# Shaping a nanobody against a Psychrobacter adhesin

The starting design is a 120-residue nanobody set against a surface-adhesin E family protein from Psychrobacter.

Target: MKKLAILAVAGLMSVTASAKNWALISQTSKADFYIDLDSIDFSGRYPQAFIKYAYNQVRMPAADGIKFNEAVVLHQFDCKSRPMRLKSLSVLYKLNGVVAYHVSSPDDWIIYYLGTASEDITKFICSY

Starting nanobody: QVQLQESGGGLVQAGGSLRLSCAASGSTSRIINIDWDRQAPGKQRELVATILKNGITNYADSVKGRFTISRDNAKNTVYLQMNSLKPEDTAVYYCNAYSISDSGRVVRYWGQGTQVTVSS

Predicted complex (target, then binder):
Amino acid sequence: MKKLAILAVAGLMSVTASAKNWALISQTSKADFYIDLDSIDFSGRYPQAFIKYAYNQVRMPAADGIKFNEAVVLHQFDCKSRPMRLKSLSVLYKLNGVVAYHVSSPDDWIIYYLGTASEDITKFICSY
Amino acid sequence: QVQLQESGGGLVQAGGSLRLSCAASGSTSRIINIDWDRQAPGKQRELVATILKNGITNYADSVKGRFTISRDNAKNTVYLQMNSLKPEDTAVYYCNAYSISDSGRVVRYWGQGTQVTVSS
Repeated sequence: MKKLAILAVAGLMSVTASAKNWALISQTSKADFYIDLDSIDFSGRYPQAFIKYAYNQVRMPAADGIKFNEAVVLHQFDCKSRPMRLKSLSVLYKLNGVVAYHVSSPDDWIIYYLGTASEDITKFICSY
Repeated sequence: QVQLQESGGGLVQAGGSLRLSCAASGSTSRIINIDWDRQAPGKQRELVATILKNGITNYADSVKGRFTISRDNAKNTVYLQMNSLKPEDTAVYYCNAYSISDSGRVVRYWGQGTQVTVSS
């Protein structure tokens, strides 16, 4: 009884917060891309935000047996470089909402390709 | 310092239509998006629709195909066209905006809300 009441309150707050935070910002034939609007942060040297990659089919990283259809990526953006560039600070891979795999080490800066979701996302962040 | 003013609420029969307006004023250049949320009595507030500065729109599943969010940049006004209204759409509708503060963090500004009542 007491645990059910506590879980019900926590569940309601969690569901409300999750539903509010993600906005579609780009789409490709392979995936929908959402930005966590609450995560947008310009206070540091590089702007950053969480981006959710929602794939239309299950994918595998290089490691055998690891499957995912969603990735939540903390991106940083270099809006001052020409061309502009982005990198991943961390990636949380999920399969049907369940965490499958986590990369916590930053990648290198990459230059986005024209006509990609990375272009849409980088230009959105860097338009401020 | 963003101010939001909603209008267009009222009483409407099921199957009818309403158009809500959200007029934005103040420091509008730093707005990231404008949302319509709604809250029915005894329920949690829920996102209905959003429009990002770049024009991309998002909708809750419960309103897809019935509601349309749009923007008139000349008037700094966002609209919610609500068609095929159902009693379940009865709620106070709130306009809100995310804006980038001087510190670089986002801050949310809310309108006062407008009542929509859909009768059977």

Numbering runs sequentially along each chain, without an antibody scheme. The nanobody's CDR1 lies against target L37, I40, F124 and Y128. CDR2 extends from the target's A23–I25 strand to its C-terminus, and CDR3 follows target L37–F42.

All structures here are computed, and every effect on binding comes from calculation rather than experiment. Mutations are always in the nanobody, and each trial is compared with the parent, the best design so far.

## Trial 1: N58I and G104E

N58 in CDR2 packs against target A23 and L24 and hydrogen-bonds to the L24 backbone. G104 in CDR3 shares a backbone hydrogen bond with target F42. What do isoleucine and glutamate do here?

Result: The pair is predicted to be strongly deleterious, with no reliable pose. Isoleucine cannot supply a side-chain hydrogen bond, and glutamate restricts the backbone more than glycine, but their effects cannot be separated.

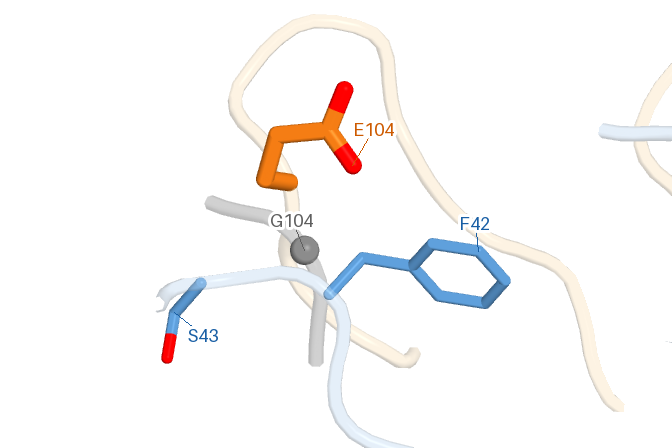
G104E near target F42 and S43, overlaid on the parent's pose, with the old side chain gray, the new one orange and target residues blue. Throughout, dashed lines are the polar contacts of just the one model drawn; only those that persist from model to model count as bonds in the text.

## Trial 2: N33S

N33 in CDR1 rests against target L37. How does the smaller serine fare?

Result: The mutation is predicted to be beneficial, and S33 enters the parent. It only grazes L37, nanobody I32 leaves target I40 and F124, and nanobody Y98 loses its hydrogen bond to target D38. These losses do not explain the gain, though a polar amide may be a poor neighbor for leucine.

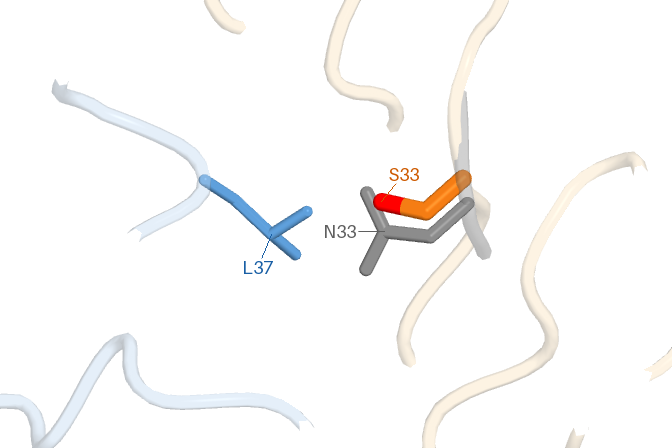
N33S beside target L37.

## Trial 3: N58V

N58 contacts target A23 and L24, bonding to the latter's backbone. What happens with valine?

Result: A strongly deleterious effect is predicted, and the nanobody has no dependable placement. Valine is close in size but nonpolar, which points to the missing hydrogen bond.

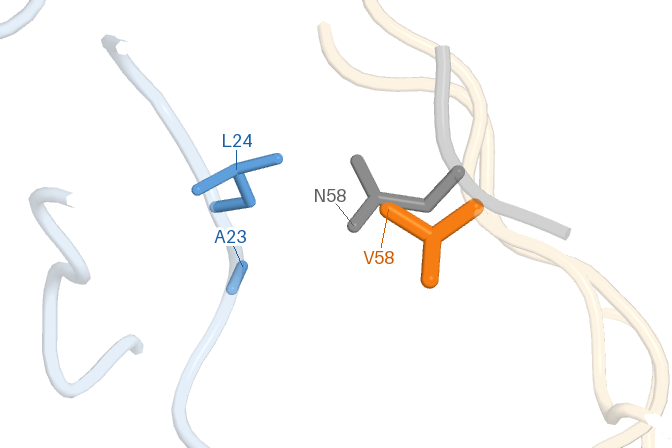
N58V beside target A23 and L24.

## Trial 4: R108S

R108 in CDR3 just brushes target N21. What follows from shortening it to serine?

Result: This is predicted to be deleterious. The nanobody adopts a different pose, with S108 grazing target Y113. Arginine may help orient the binder, although its faint contact does not show how.

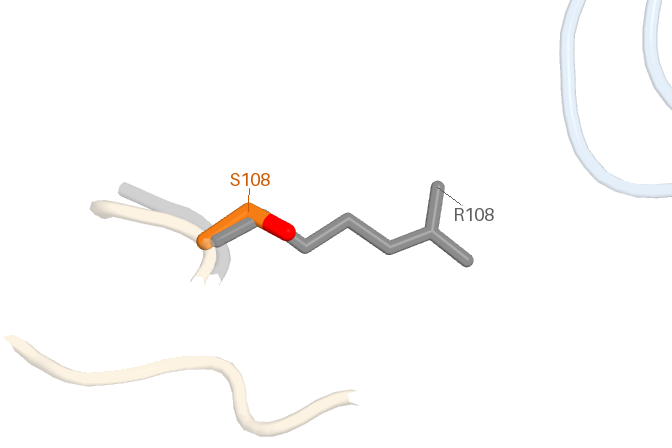
R108S, with the old binder overlaid on the new pose and no target residue close enough to draw.

## Trial 5: S33G

S33 lightly touches target L37. What if the side chain goes altogether?

Result: Glycine is predicted to be beneficial and is carried forward. It has no persistent target contact, but nanobody V106 gains packing against target D38, and R108 forms a salt bridge to the same residue. Extra room or flexibility may let CDR3 settle closer.

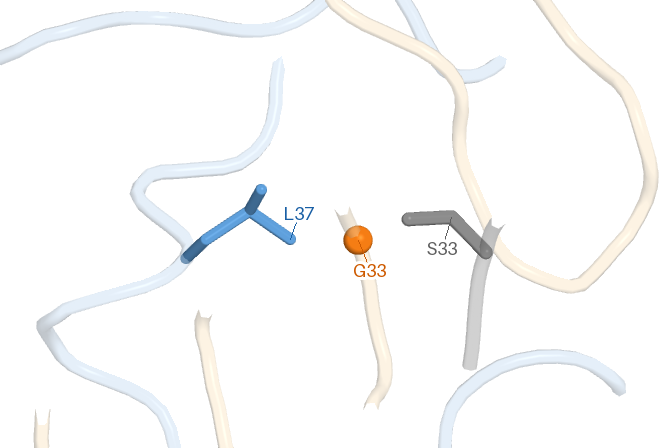
S33G beside target L37.

## Trial 6: N58D

N58 still lies on target A23 and L24 with its hydrogen bond intact. How does aspartate, nearly identical in shape, compare?

Result: The swap is predicted to be severely deleterious and yields no credible pose. Aspartate is charged and lacks the amide's hydrogen donor, suggesting that N58 donates to a backbone carbonyl.

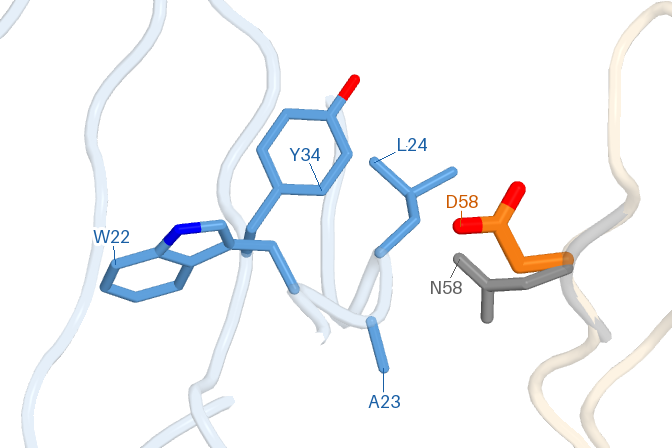
N58D near target W22, A23, L24 and Y34, overlaid on the parent's pose.

## Trial 7: Y98R

Y98 in CDR3 packs against target L37 and D38. What does arginine change?

Result: The mutation is predicted to be about neutral, so the parent keeps Y98. R98 preserves both contacts and adds a salt bridge to D38. With nanobody R108 already paired there, a second positive charge may add little.

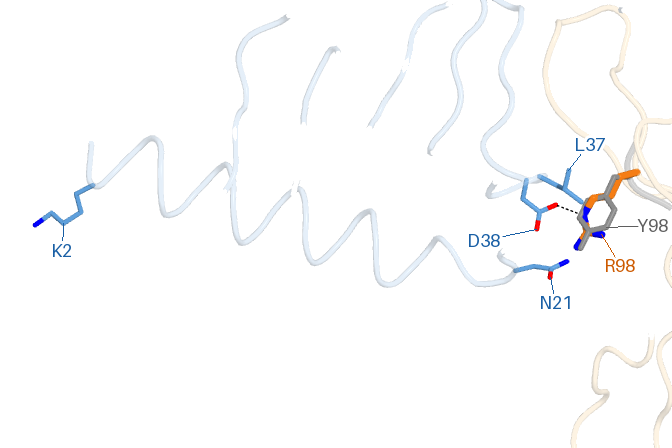
Y98R among target K2, N21, L37 and D38.

## Trial 8: R108K

R108 now forms a salt bridge with target D38. What is the effect of lysine, which has the same charge?

Result: Lysine is predicted to be deleterious. The bridge is gone and K108 hardly reaches D38, so arginine's length and broad guanidinium group probably matter beyond charge.

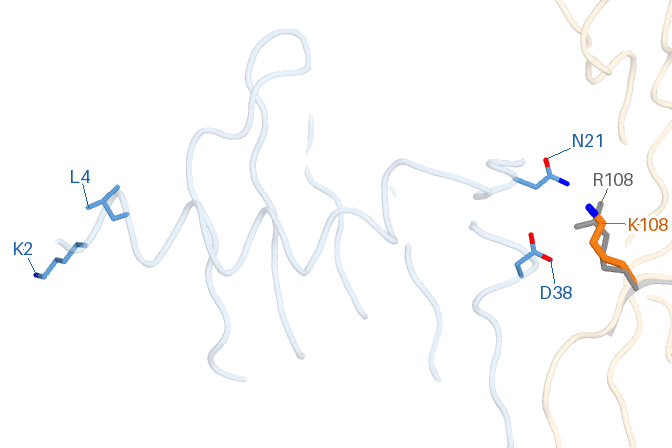
R108K among target K2, L4, N21 and D38.

## Trial 9: N58A

N58 sits against target A23 and bonds to the L24 backbone. How does a small alanine perform?

Result: It is predicted to be strongly deleterious, leaving the pose unresolved. Alanine is unlikely to clash, so the likely cause is again the loss of the amide that valine and aspartate also lack.

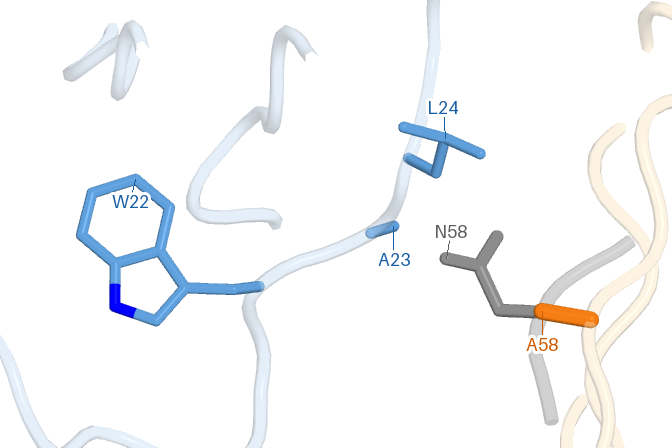
N58A beside target W22, A23 and L24.

## Trial 10: I31F and G33S

In CDR1, I31 grazes target Y128, while G33 has no lasting contact. What do phenylalanine and serine do together?

Result: The combination is predicted to be deleterious. F31 and S33 only skim target Y128 and L37, respectively. The pose shifts, bringing nanobody I32 onto target F124 and breaking the bridge from R108 to target D38. Undoing trial 5 may account for this, but neither mutation is isolated here.

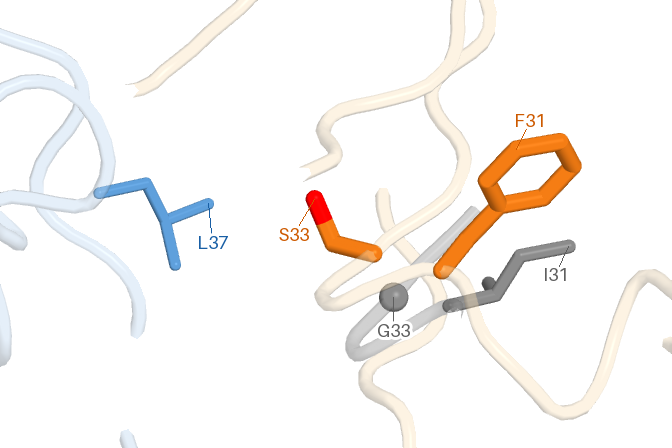
I31F and G33S, with target L37.

## Trial 11: R108W

R108 pairs with target D38. What happens when tryptophan takes its place?

Result: The change is predicted to be strongly deleterious, and no trustworthy pose emerges. The rigid, uncharged ring cannot form a salt bridge and may also crowd the site.

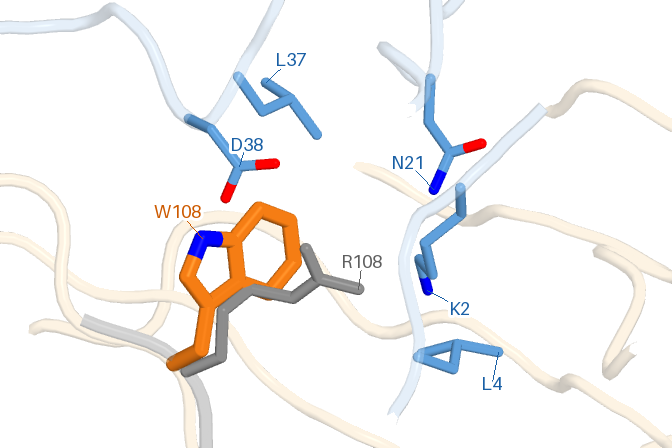
R108W near target K2, L4, N21, L37 and D38, overlaid on the parent's pose.

## Trial 12: G104Y

G104 bonds backbone to backbone with target F42. What does adding a tyrosine ring do?

Result: Tyrosine is predicted to be deleterious. It keeps the hydrogen bond and packs against target F42 and S43, but nanobody V106 loses its contact with target D38. The loop may accommodate the ring at the expense of its fit elsewhere.

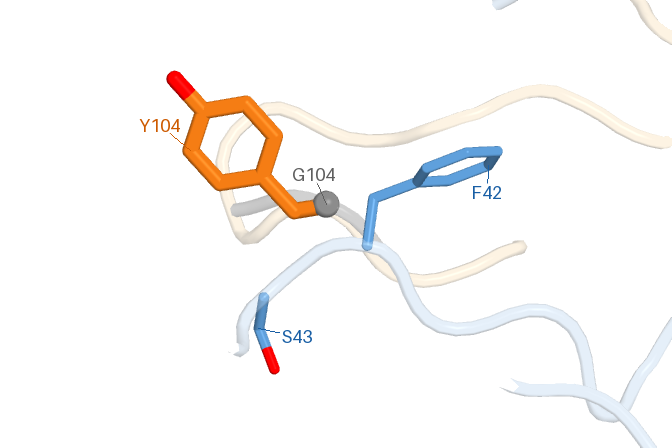
G104Y beside target F42 and S43.

## Trial 13: I32T and V106L

I32 in CDR1 lies against target Y128, and V106 in CDR3 against target D38 and I40. How do threonine and leucine fare?

Result: Together they are predicted to be severely deleterious, with no convincing placement. Threonine removes hydrophobic surface and leucine changes the shape of a packed side chain. Either could be responsible.

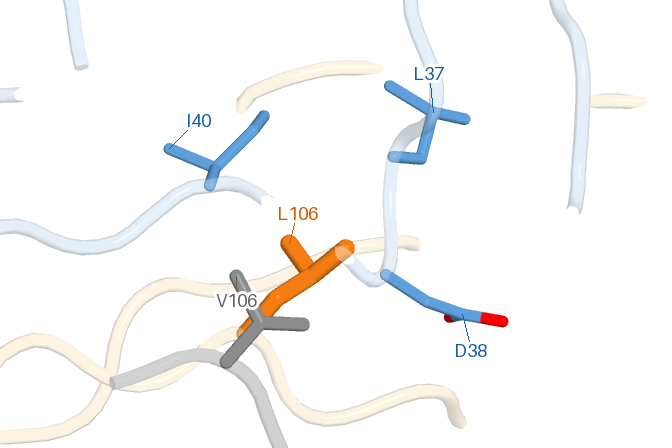
V106L near target L37, D38 and I40.

## Trial 14: I31R and R105Y

I31 makes a glancing contact with target Y128, and R105 in CDR3 rests on target D41. What follows from gaining one arginine and losing another?

Result: A strongly deleterious outcome is predicted, without a reliable pose. Removing the positive charge beside D41 is a plausible cause, but R31 may also contribute.

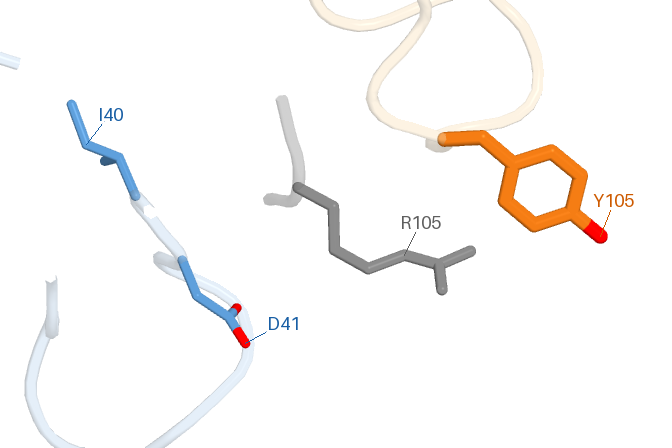
R105Y near target I40 and D41, overlaid on the parent's pose.

## Trial 15: G33S and Y98R

G33 makes no stable contact, and Y98 packs against target L37 and D38. What do serine and arginine do in combination?

Result: The pair is predicted to be beneficial, and both join the parent. S33 brushes L37, while R98 retains the packing and forms a salt bridge to D38. Since Y98R alone is neutral and glycine is favored alongside Y98, the two positions appear to depend on each other. The contacts do not reveal why.

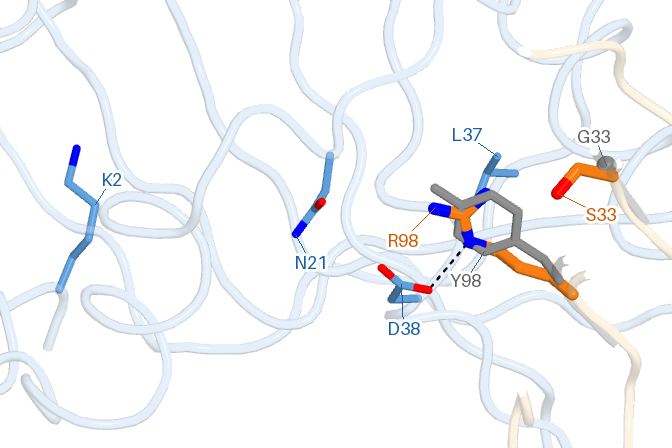
Y98R and G33S with target K2, N21, L37 and D38.

## Trial 16: I31F and S99H

I31 grazes target Y128, and S99 in CDR3 has no consistent target contact. What do phenylalanine and histidine bring?

Result: These mutations are predicted to be beneficial, and both are kept. F31 makes a backbone hydrogen bond to Y128, while H99 forms no steady contact. Nanobody R30 now packs against Y128, I32 moves from Y128 to target I40, and nanobody K53 bonds to the backbone of target F124. CDR1 seems to reseat itself, though this trial cannot credit either mutation alone.

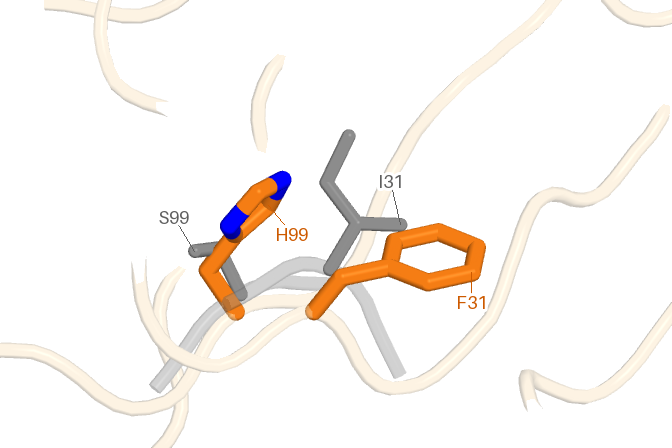
I31F and S99H, with no target residue close enough to draw.

## Trial 17: F31I

F31 has a backbone hydrogen bond to target Y128. What happens if isoleucine returns while H99 stays?

Result: The reversion is predicted to be deleterious. I31 only grazes Y128, the new R30 and K53 contacts vanish, and I32 returns from target I40 to Y128. Phenylalanine therefore matters in this parent, probably by positioning the loop. The contribution of H99 remains unknown.

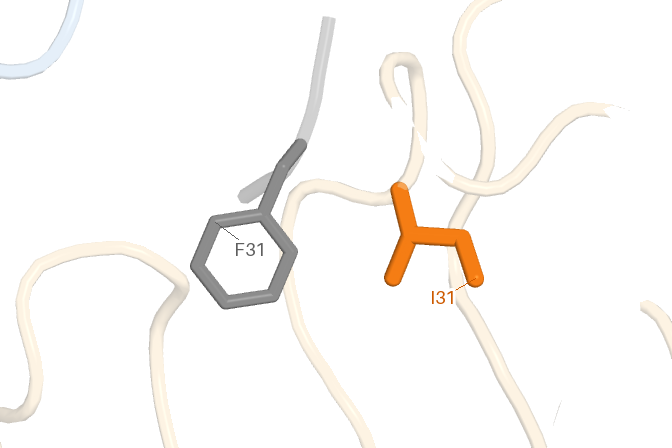
F31I, with no target residue close enough to draw.

## The final design

The best design is that of trial 16, carrying I31F, N33S, Y98R and S99H. It has a confidently modelled interface and is predicted to bind far better than the start.

Final nanobody: QVQLQESGGGLVQAGGSLRLSCAASGSTSRFISIDWDRQAPGKQRELVATILKNGITNYADSVKGRFTISRDNAKNTVYLQMNSLKPEDTAVYYCNARHISDSGRVVRYWGQGTQVTVSS

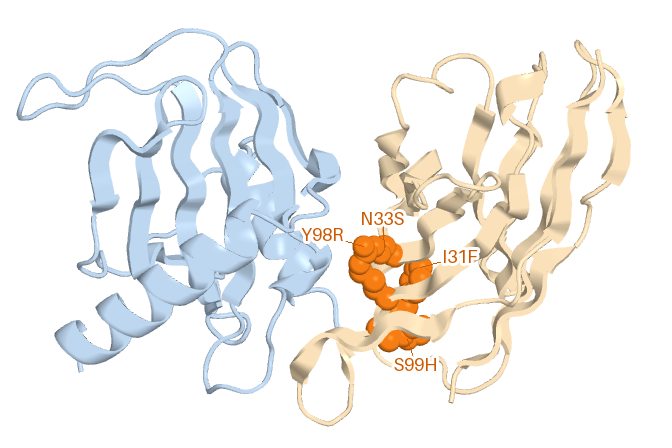
The final complex, with the target pale blue, the nanobody pale orange and side chains that differ from the start as orange spheres.

## What this target wants

The predictions favor asparagine at nanobody position 58, bonding to the backbone of target L24. Valine, alanine and aspartate there each remove any reliable pose.

They also favor a hydrophobic core, with nanobody I32, L52, I56, I100 and V106 covering target I25, L37, I40, F42, F124 and Y128, although these nanobody residues are never varied singly. At the target's C-terminus, nanobody F31 appears to position R30 and support the hydrogen bonding of K53.

Arginines suit the target's acidic residues: R98 pairs with D38 and R105 with D41. Nanobody R108 is preferred to serine, lysine and tryptophan in earlier parents, though it is not among the final contacts.

Nanobody position 33 does best small, as glycine with Y98 or serine with R98. Glycine at 104 bonds to the backbone of target F42, and bulk there is best avoided: tyrosine adds contacts yet lowers predicted binding.